Engineer: What is the starting design, and how does it sit on its target, a bacterial DUF1579 domain-containing protein?

Target: MNNDFDFLVGTWNVRNRRLVSRLTGSDEWEEFPGRSTCGRYFGGAANIDEIVFPTKGFSGLTVRVFDPATELWSLHWASSARGVLDPPVVGRFEGSRGEFHADEEHEGTPVRCRFVWLVHGPDSCHWEQALSADGGQTWETNWTMDFTRA

Starting binder: RRSRRSFFIEAVYDPDTGTYYFYVYYGNGRLFRYAFRGEPTPATYLRYYRRVRRIALRILARQ

Predicted structure:
């Protein structure tokens, strides 16, 4: 539905947890704050957020666009450290849970990327990213965000 | 009419993750991203560029 991301509109304090090394079996995590601001466009069929990571010295921008023909969302990330809009993860919500995927390559190895959005209520939501190097049989979560409305 | 059998490659280094990212833009509108950890040296850039270009050429040959 084109209103699936309406919950995200506004300003959020974000608690980040991120795995230091991906696909190495490491359990070393870092935590850092974030501040997110999300705006709604196209009557809800698009949204754009910026998340600032003040202790890391960079920001991220996410552009999300709904395709009414497929009823799928495309979610595009850009880091201020790179200045390039990434290819999308693609998927949809089923109820309060959104699941999105892309095929990528990490260190010459094919991997599958997964985003999960969980809507807890009007003032609380969660995002996470995971990678699979075995075609989706097992997943390593490498970044989580817990959002609390500011 | 744009050629559907073309591509171009952009590379950027992300110091936050110590990673080179290679973006391949195909004439048919497809975009792929390749990630390689390493030092941002000309020799490393050229090695990864050649690898990514070889993959892109193989993808076009299969169409």
């Amino acid at each position: 539905m084109n209103n699936d991301f309406d919950f995200l509109v506004g300003t959020w304090n974000v608690r980040n947890r991120r795995l230091v090394s991906r696909l190495t079996g490491s359990d070393e995590w870092e935590e850092f704050p974030g501040r997110s601001t999300c705006g709604r466009y196209f009557g809800g069929a698009a949204n754009i957020d910026e998340i600032v990571f003040p202790t890391k010295g960079f920001s991220g921008l996410t552009v999300r666009v709904f395709d009414p023909a497929t009823e799928l969302w495309s979610l595009h990330w850009a880091s201020s450290a790179r200045g390039v809009l990434d290819p999308p993860v693609v998927g949809r919500f089923e109820g309060s849970r959104g699941e999105f995927h892309a095929d990528e390559e990490h260190e010459g190895t094919p991997v599958r990327c997964r985003f999960v959005w969980l809507v807890h209520g009007p003032d609380s939501c969660h995002w996470e990213q995971a990678l699979s190097a075995d075609g989706g049989q097992t997943w390593e979560t490498n970044w989580t965000m817990d959002f609390t409305r500011a | 009419r744009r050629s559907r059998r073309s591509f171009f490659i952009e590379a950027v280094y992300d110091p936050d993750t110590g990673t080179y990212y290679f973006y391949v833009y195909y004439g048919n509108g497809r975009l792929f991203r390749y990630a390689f950890r390493g030092e941002p040296t000309p020799a490393t850039y050229l090695r990864y560029y050649r690898r990514v270009r070889r993959i892109a050429l193989r993808i076009l040959a299969r169409q």

Analyst: It is a 63-residue minibinder with no reliably predicted placement on the target. All structures and binding effects here are computed judgements of a modelled interface, not measurements.

Engineer: Categorise the binder mutation Ile55 to Ala: affinity-enhancing, affinity-reducing or affinity-neutral?

Analyst: Affinity-enhancing, by prediction, so it becomes the incumbent, the best design so far. Ala55 sits in the binder's helix and makes no consistent target contact. The benefit is presumably indirect, perhaps through how the binder folds.

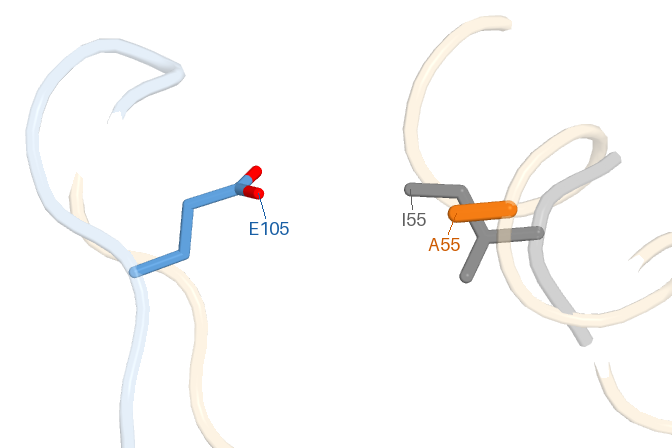
Ile55 to Ala with target Glu105, showing the old side chain in gray, the new in orange and target residues in blue. Throughout, dashed lines are the polar contacts of just the one model drawn; only those that persist from model to model count as bonds in the text.

Engineer: Is Tyr34 to Lys a neutral change for binding?

Analyst: No, it's predicted to be severely detrimental. Tyr34, on the binder's third strand, rests against target Glu105. Lysine offers that glutamate an opposite charge, yet the variant has no dependable pose, suggesting that charge cannot replace the ring.

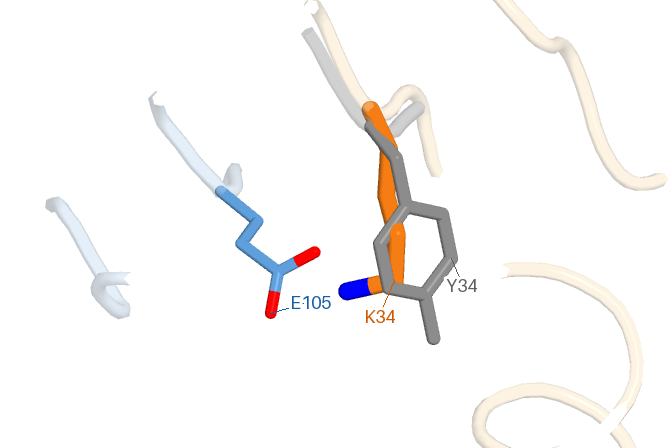
Tyr34 to Lys, with target Glu105.

Engineer: Characterise the effect of Arg33 to Tyr.

Analyst: Very unfavourable: modelled binding suffers badly. Arg33, also on the third strand, forms salt bridges with target Asp86 and Glu104, lies against Asp86 and Pro87, and shares a backbone hydrogen bond with Glu105. With tyrosine the placement becomes uncertain. This acidic patch probably needs a positive partner, even with target Arg82 nearby.

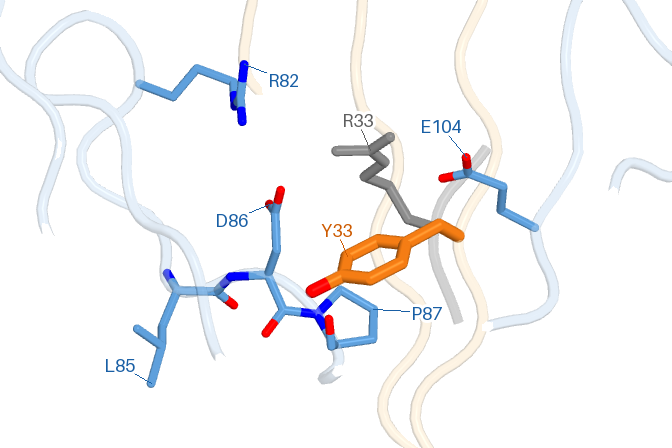
Arg33 to Tyr, overlaid on the earlier pose, with target Arg82, Asp86, Pro87 and Glu104.

Engineer: Tighter or looser binding after Phe32 to Leu?

Analyst: Looser, in the prediction. Phe32 lies across target Asp103, Glu104 and Glu105, whereas leucine keeps no lasting contact. Binder Arg33 also loses its packing on Asp86 and its backbone bond to Glu105, so the broad ring may help seat the whole strand.

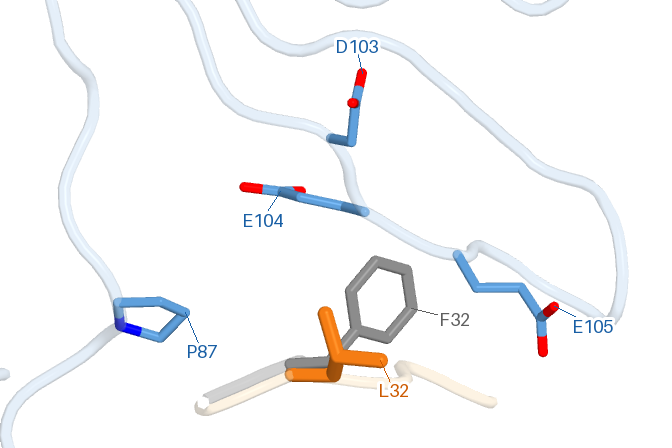
Phe32 to Leu, with target Pro87, Asp103, Glu104 and Glu105.

Engineer: What is the expected outcome of Phe36 to Val, relative to the incumbent?

Analyst: Likely much impaired. Phe36, on the third strand, only grazes target Glu107 and Gly108, yet valine leaves no convincing pose. Such light contact doesn't explain the loss.

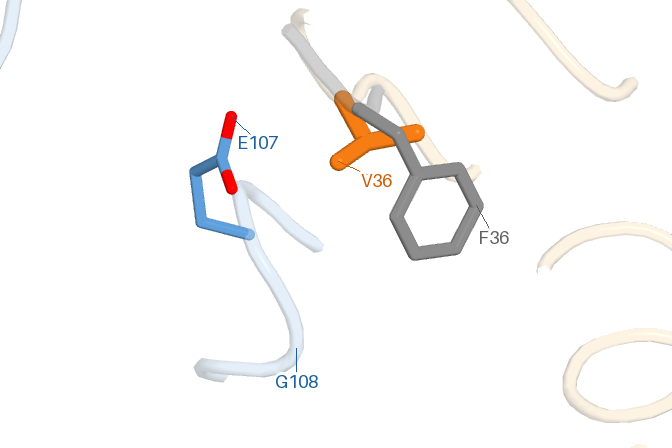
Phe36 to Val, overlaid on the earlier pose, with target Glu107 and Gly108.

Engineer: If the incumbent acquires Asp16 to Ala, which way does binding move?

Analyst: Sharply downward, the model expects. From a binder loop, Asp16 forms a salt bridge with target Arg18 and leans on Phe58. Alanine cannot pair with arginine, and the pose becomes unreliable, so that charge pair looks like an anchor.

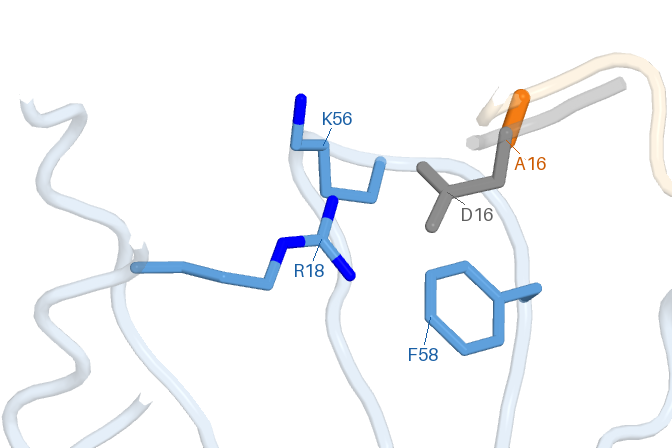
Asp16 to Ala, overlaid on the earlier pose, with target Arg18, Lys56 and Phe58.

Engineer: Which category does Arg37 to Glu fall into?

Analyst: Predicted affinity-enhancing, and it joins the incumbent. This loop position gives up a hydrogen bond to target Ser21 for a salt bridge with Arg22, keeping its packing on His106 and Glu107 and its backbone bond to Glu107. Binder Thr19 gains a hydrogen bond to Arg22 too. Engaging that arginine plausibly outweighs placing another negative charge near Glu107.

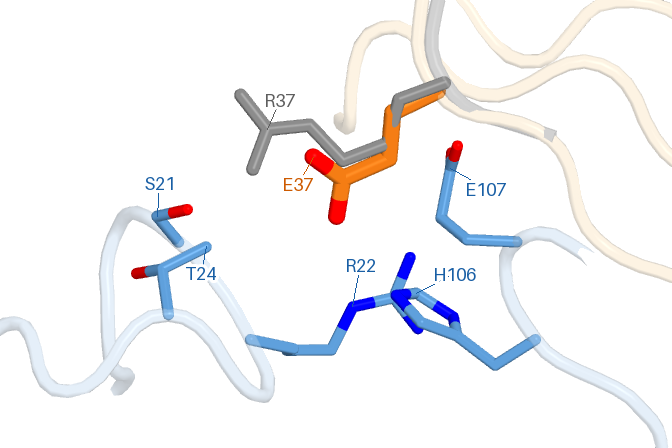
Arg37 to Glu, with target Ser21, Arg22, His106 and Glu107.

Engineer: Is Thr19 to Tyr neutral?

Analyst: No, it's computed to be beneficial, and it is carried forward. On the second strand, threonine's hydrogen bond to target Arg22 gives way to tyrosine packing against His106. Binder Glu37 loses both its new salt bridge and its His106 contact. Ring against ring is apparently worth that trade.

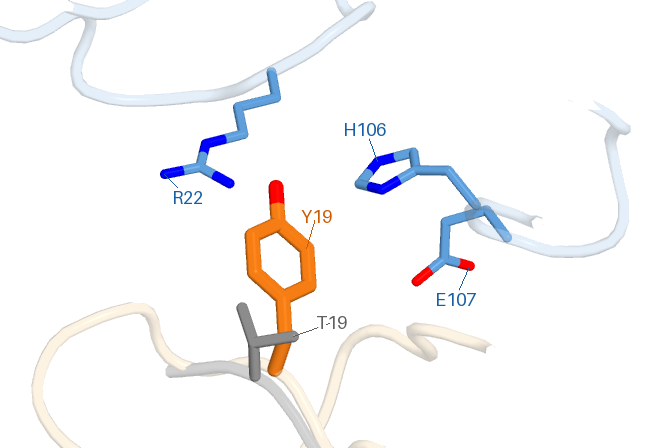
Thr19 to Tyr, with target Arg22, His106 and Glu107.

Engineer: How would you characterise Tyr19 to Pro?

Analyst: Strongly unfavourable in the model, with no trustworthy pose. Proline removes the aromatic ring that meets target His106. It also lacks a backbone NH and fits poorly in strands, which may compound the damage.

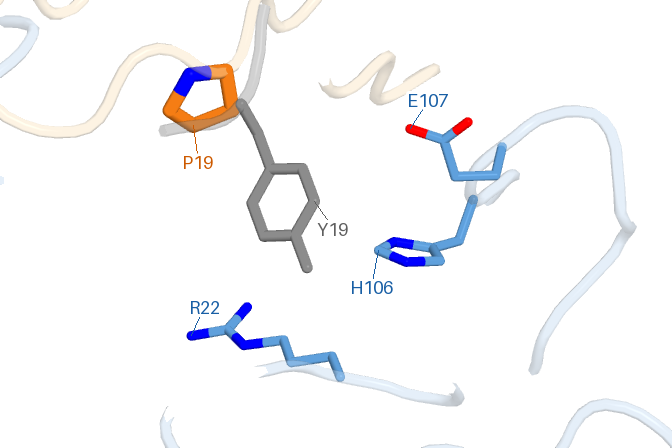
Tyr19 to Pro, overlaid on the earlier pose, with target Arg22, His106 and Glu107.

Engineer: Tighter or looser with Glu10 to Trp?

Analyst: Much looser, as predicted binding goes. Both side chains merely brush target Val84 from the first strand, so the contacts offer no explanation.

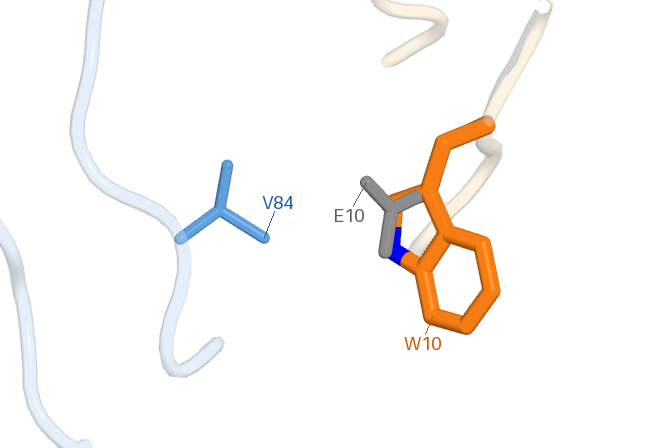
Glu10 to Trp, with target Val84.

Engineer: Report the expected outcome of Phe36 to Ile.

Analyst: Likely far weaker than the incumbent, although isoleucine sits more fully against target Glu107 than phenylalanine does. Given the valine result too, I infer that the ring matters, possibly for the binder's own structure.

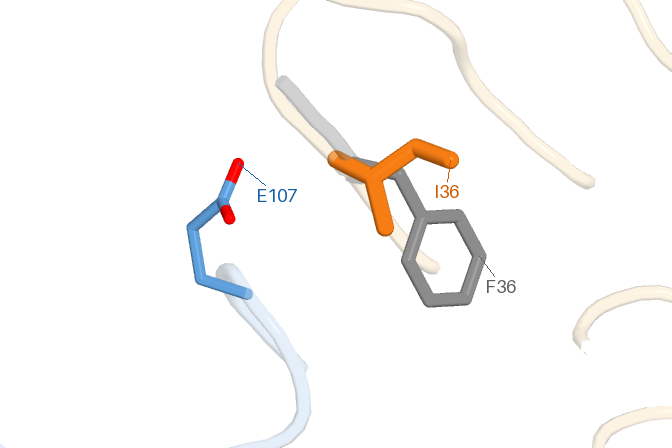
Phe36 to Ile, with target Glu107.

Engineer: Where would Tyr34 to His move binding?

Analyst: Probably nowhere; the prediction is about flat, and the incumbent keeps tyrosine. Histidine preserves the packing on target Glu105 and adds a hydrogen bond to it, without clear gain. Set beside lysine, this suggests that a flat ring is what counts.

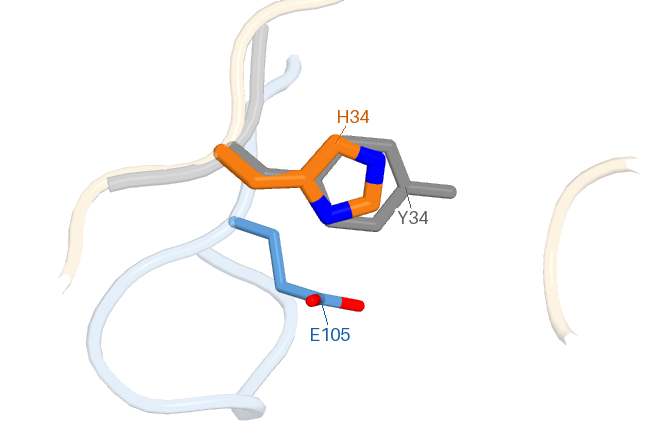
Tyr34 to His, with target Glu105.

Engineer: Categorise Tyr19 to Glu.

Analyst: Heavily affinity-reducing, by computation. Glutamate forms a salt bridge with target Arg22 but gives up the His106 packing. The charge pair seems a poor substitute for what tyrosine provides.

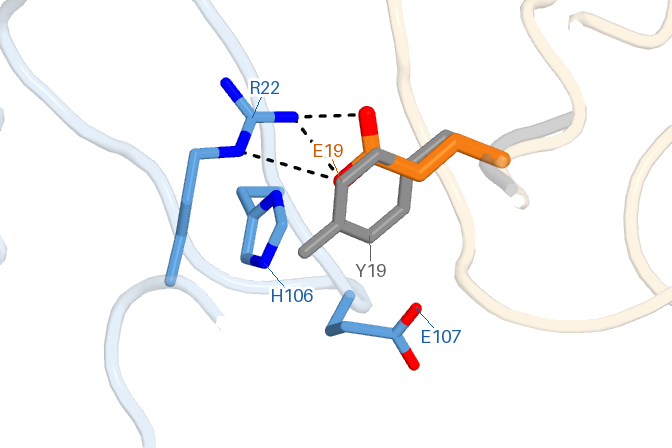
Tyr19 to Glu, with target Arg22, His106 and Glu107.

Engineer: Does Tyr19 to Phe count as neutral?

Analyst: No, the model finds it highly detrimental. Phenylalanine still lies against target His106, so that contact alone cannot account for tyrosine's advantage. The missing hydroxyl is implicated, though it has no evident target partner in this incumbent.

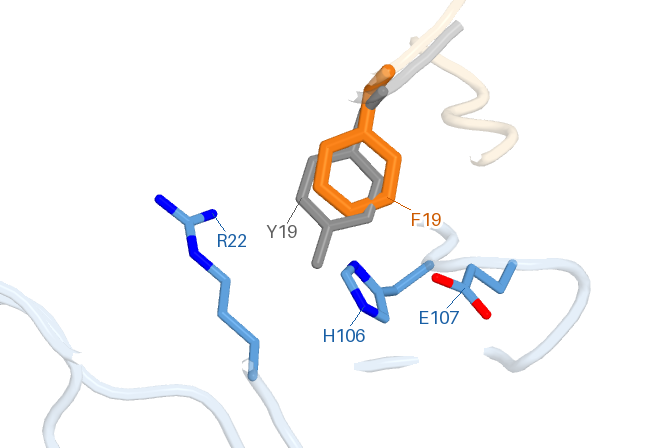
Tyr19 to Phe, with target Arg22, His106 and Glu107.

Engineer: Describe the effect of Tyr19 to Trp.

Analyst: Very unfavourable for predicted binding. Where tyrosine fits against target His106, tryptophan yields no settled pose. Its larger ring system may be the wrong shape, and it too lacks the hydroxyl.

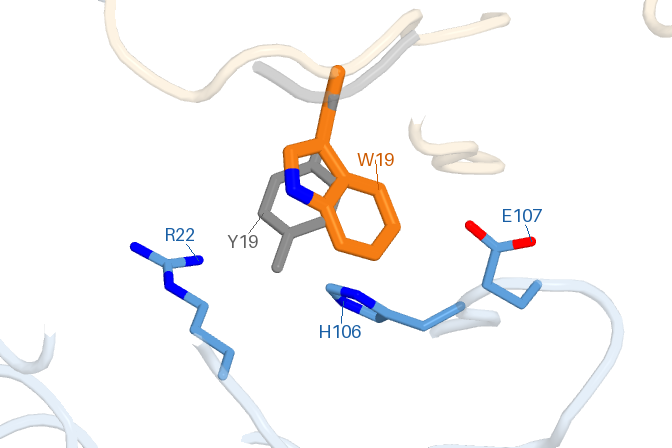
Tyr19 to Trp, with target Arg22, His106 and Glu107.

Engineer: After Ala35 to Ser, is binding tighter or looser?

Analyst: Tighter, by prediction, and serine enters the incumbent. This third-strand position already makes backbone hydrogen bonds with target Glu105 and Glu107. Serine keeps them and adds bonds to His106 and the Glu105 backbone. A small hydroxyl seems to reinforce the strand pairing without crowding it.

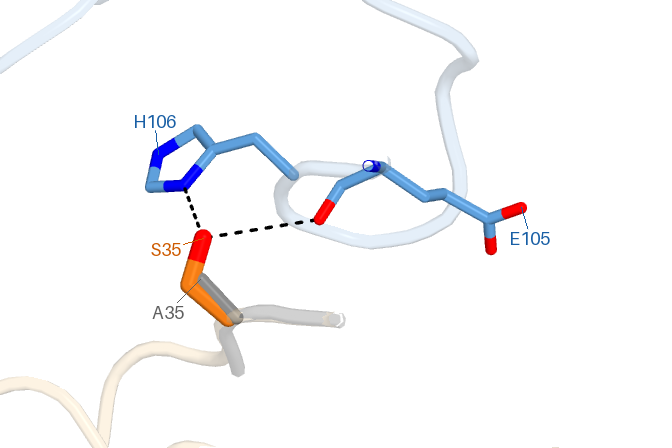
Ala35 to Ser, with target Glu105 and His106.

Engineer: How should Ser35 to Leu compare with the incumbent?

Analyst: Likely impaired, in the model. The backbone pairing survives, but packing on target His106 replaces serine's extra hydrogen bonds. Binder Arg33 gains contact with Glu104, while Glu37 loses its packing on Glu107. Binder Tyr19 loses both His106 and a hydrogen bond it makes in the incumbent to the Arg22 backbone. Leucine's bulk probably displaces it.

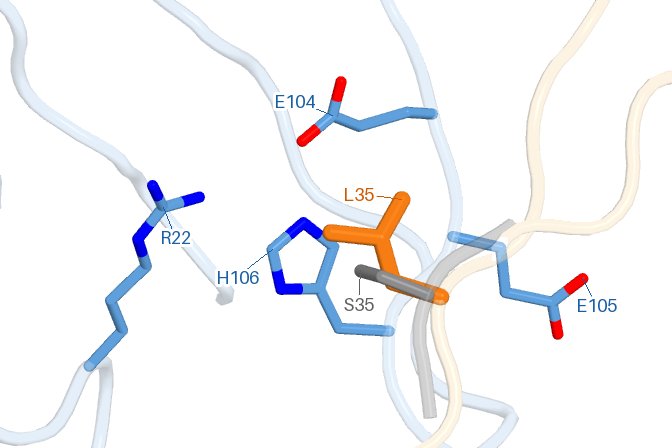
Ser35 to Leu, with target Arg22, Glu104, Glu105 and His106.

Engineer: Suppose the incumbent acquires Val24 to Leu. Which direction then?

Analyst: Downward, the prediction says. Neither side chain holds a target contact from this second-strand position. Binder Arg51 gains contact with target Gly108 while Arg33 stops packing on Asp86, hinting that the larger residue shifts how the binder sits.

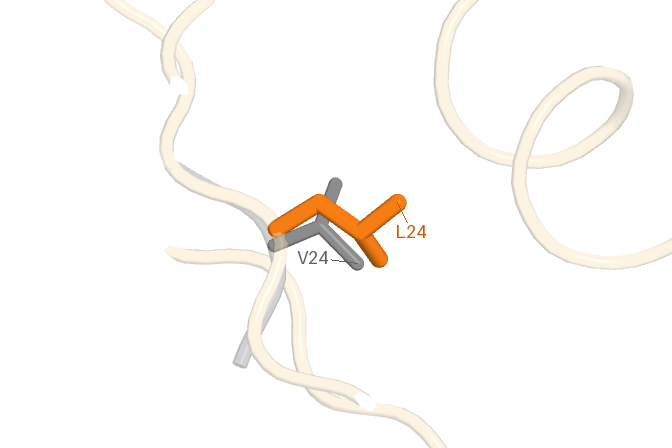
Val24 to Leu, with no target residue near enough to draw.

Engineer: Which design is best overall?

Analyst: The one combining Ile55 to Ala, Arg37 to Glu, Thr19 to Tyr and Ala35 to Ser. Its predicted binding is far better than the starting design's, and its interface is modelled with confidence.

Final binder: RRSRRSFFIEAVYDPDTGYYYFYVYYGNGRLFRYSFEGEPTPATYLRYYRRVRRAALRILARQ

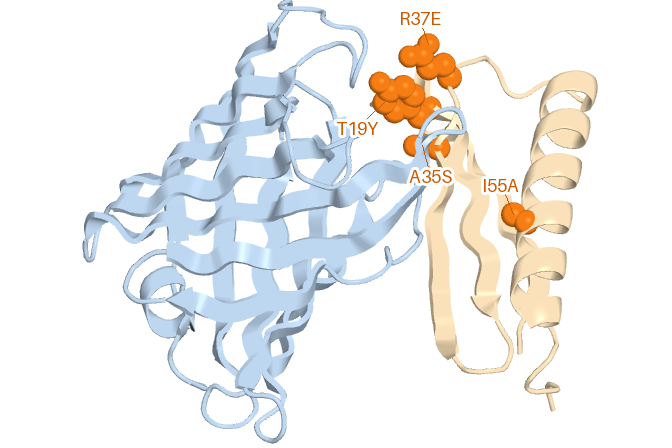
The whole final complex, with the target pale blue, the binder pale orange and side chains that differ from the start as orange spheres.

Engineer: So what does this target want from a binder?

Analyst: The predictions favour a strand paired along target Glu105 to Glu107, through the backbones of binder Arg33, Ser35 and Glu37. On the binder, they favour a positive charge at 33 for target Asp86 and Glu104, rings at 32 and 34 against the stretch from Asp103 to Glu105, and a small hydroxyl at 35 for His106. Position 16 calls for an acid facing Arg18, and 19 specifically for tyrosine, meeting His106 and Arg22. Glutamate is preferred to arginine at 37, and alanine to isoleucine at 55.

Binder Val12, Asp14, Tyr21 and Tyr23 also surround target Arg82, with Tyr23 reaching Val84, Asp86 and Pro87, and Leu31 resting on Pro87. No variant tests those positions.

The predictions argue against trading the rings at 19 or 34 for charges, removing the charges at 16 or 33, putting aliphatic side chains at 32 or 36, and adding bulk at 10, 24 or 35. Even a position with little target contact can be costly to change.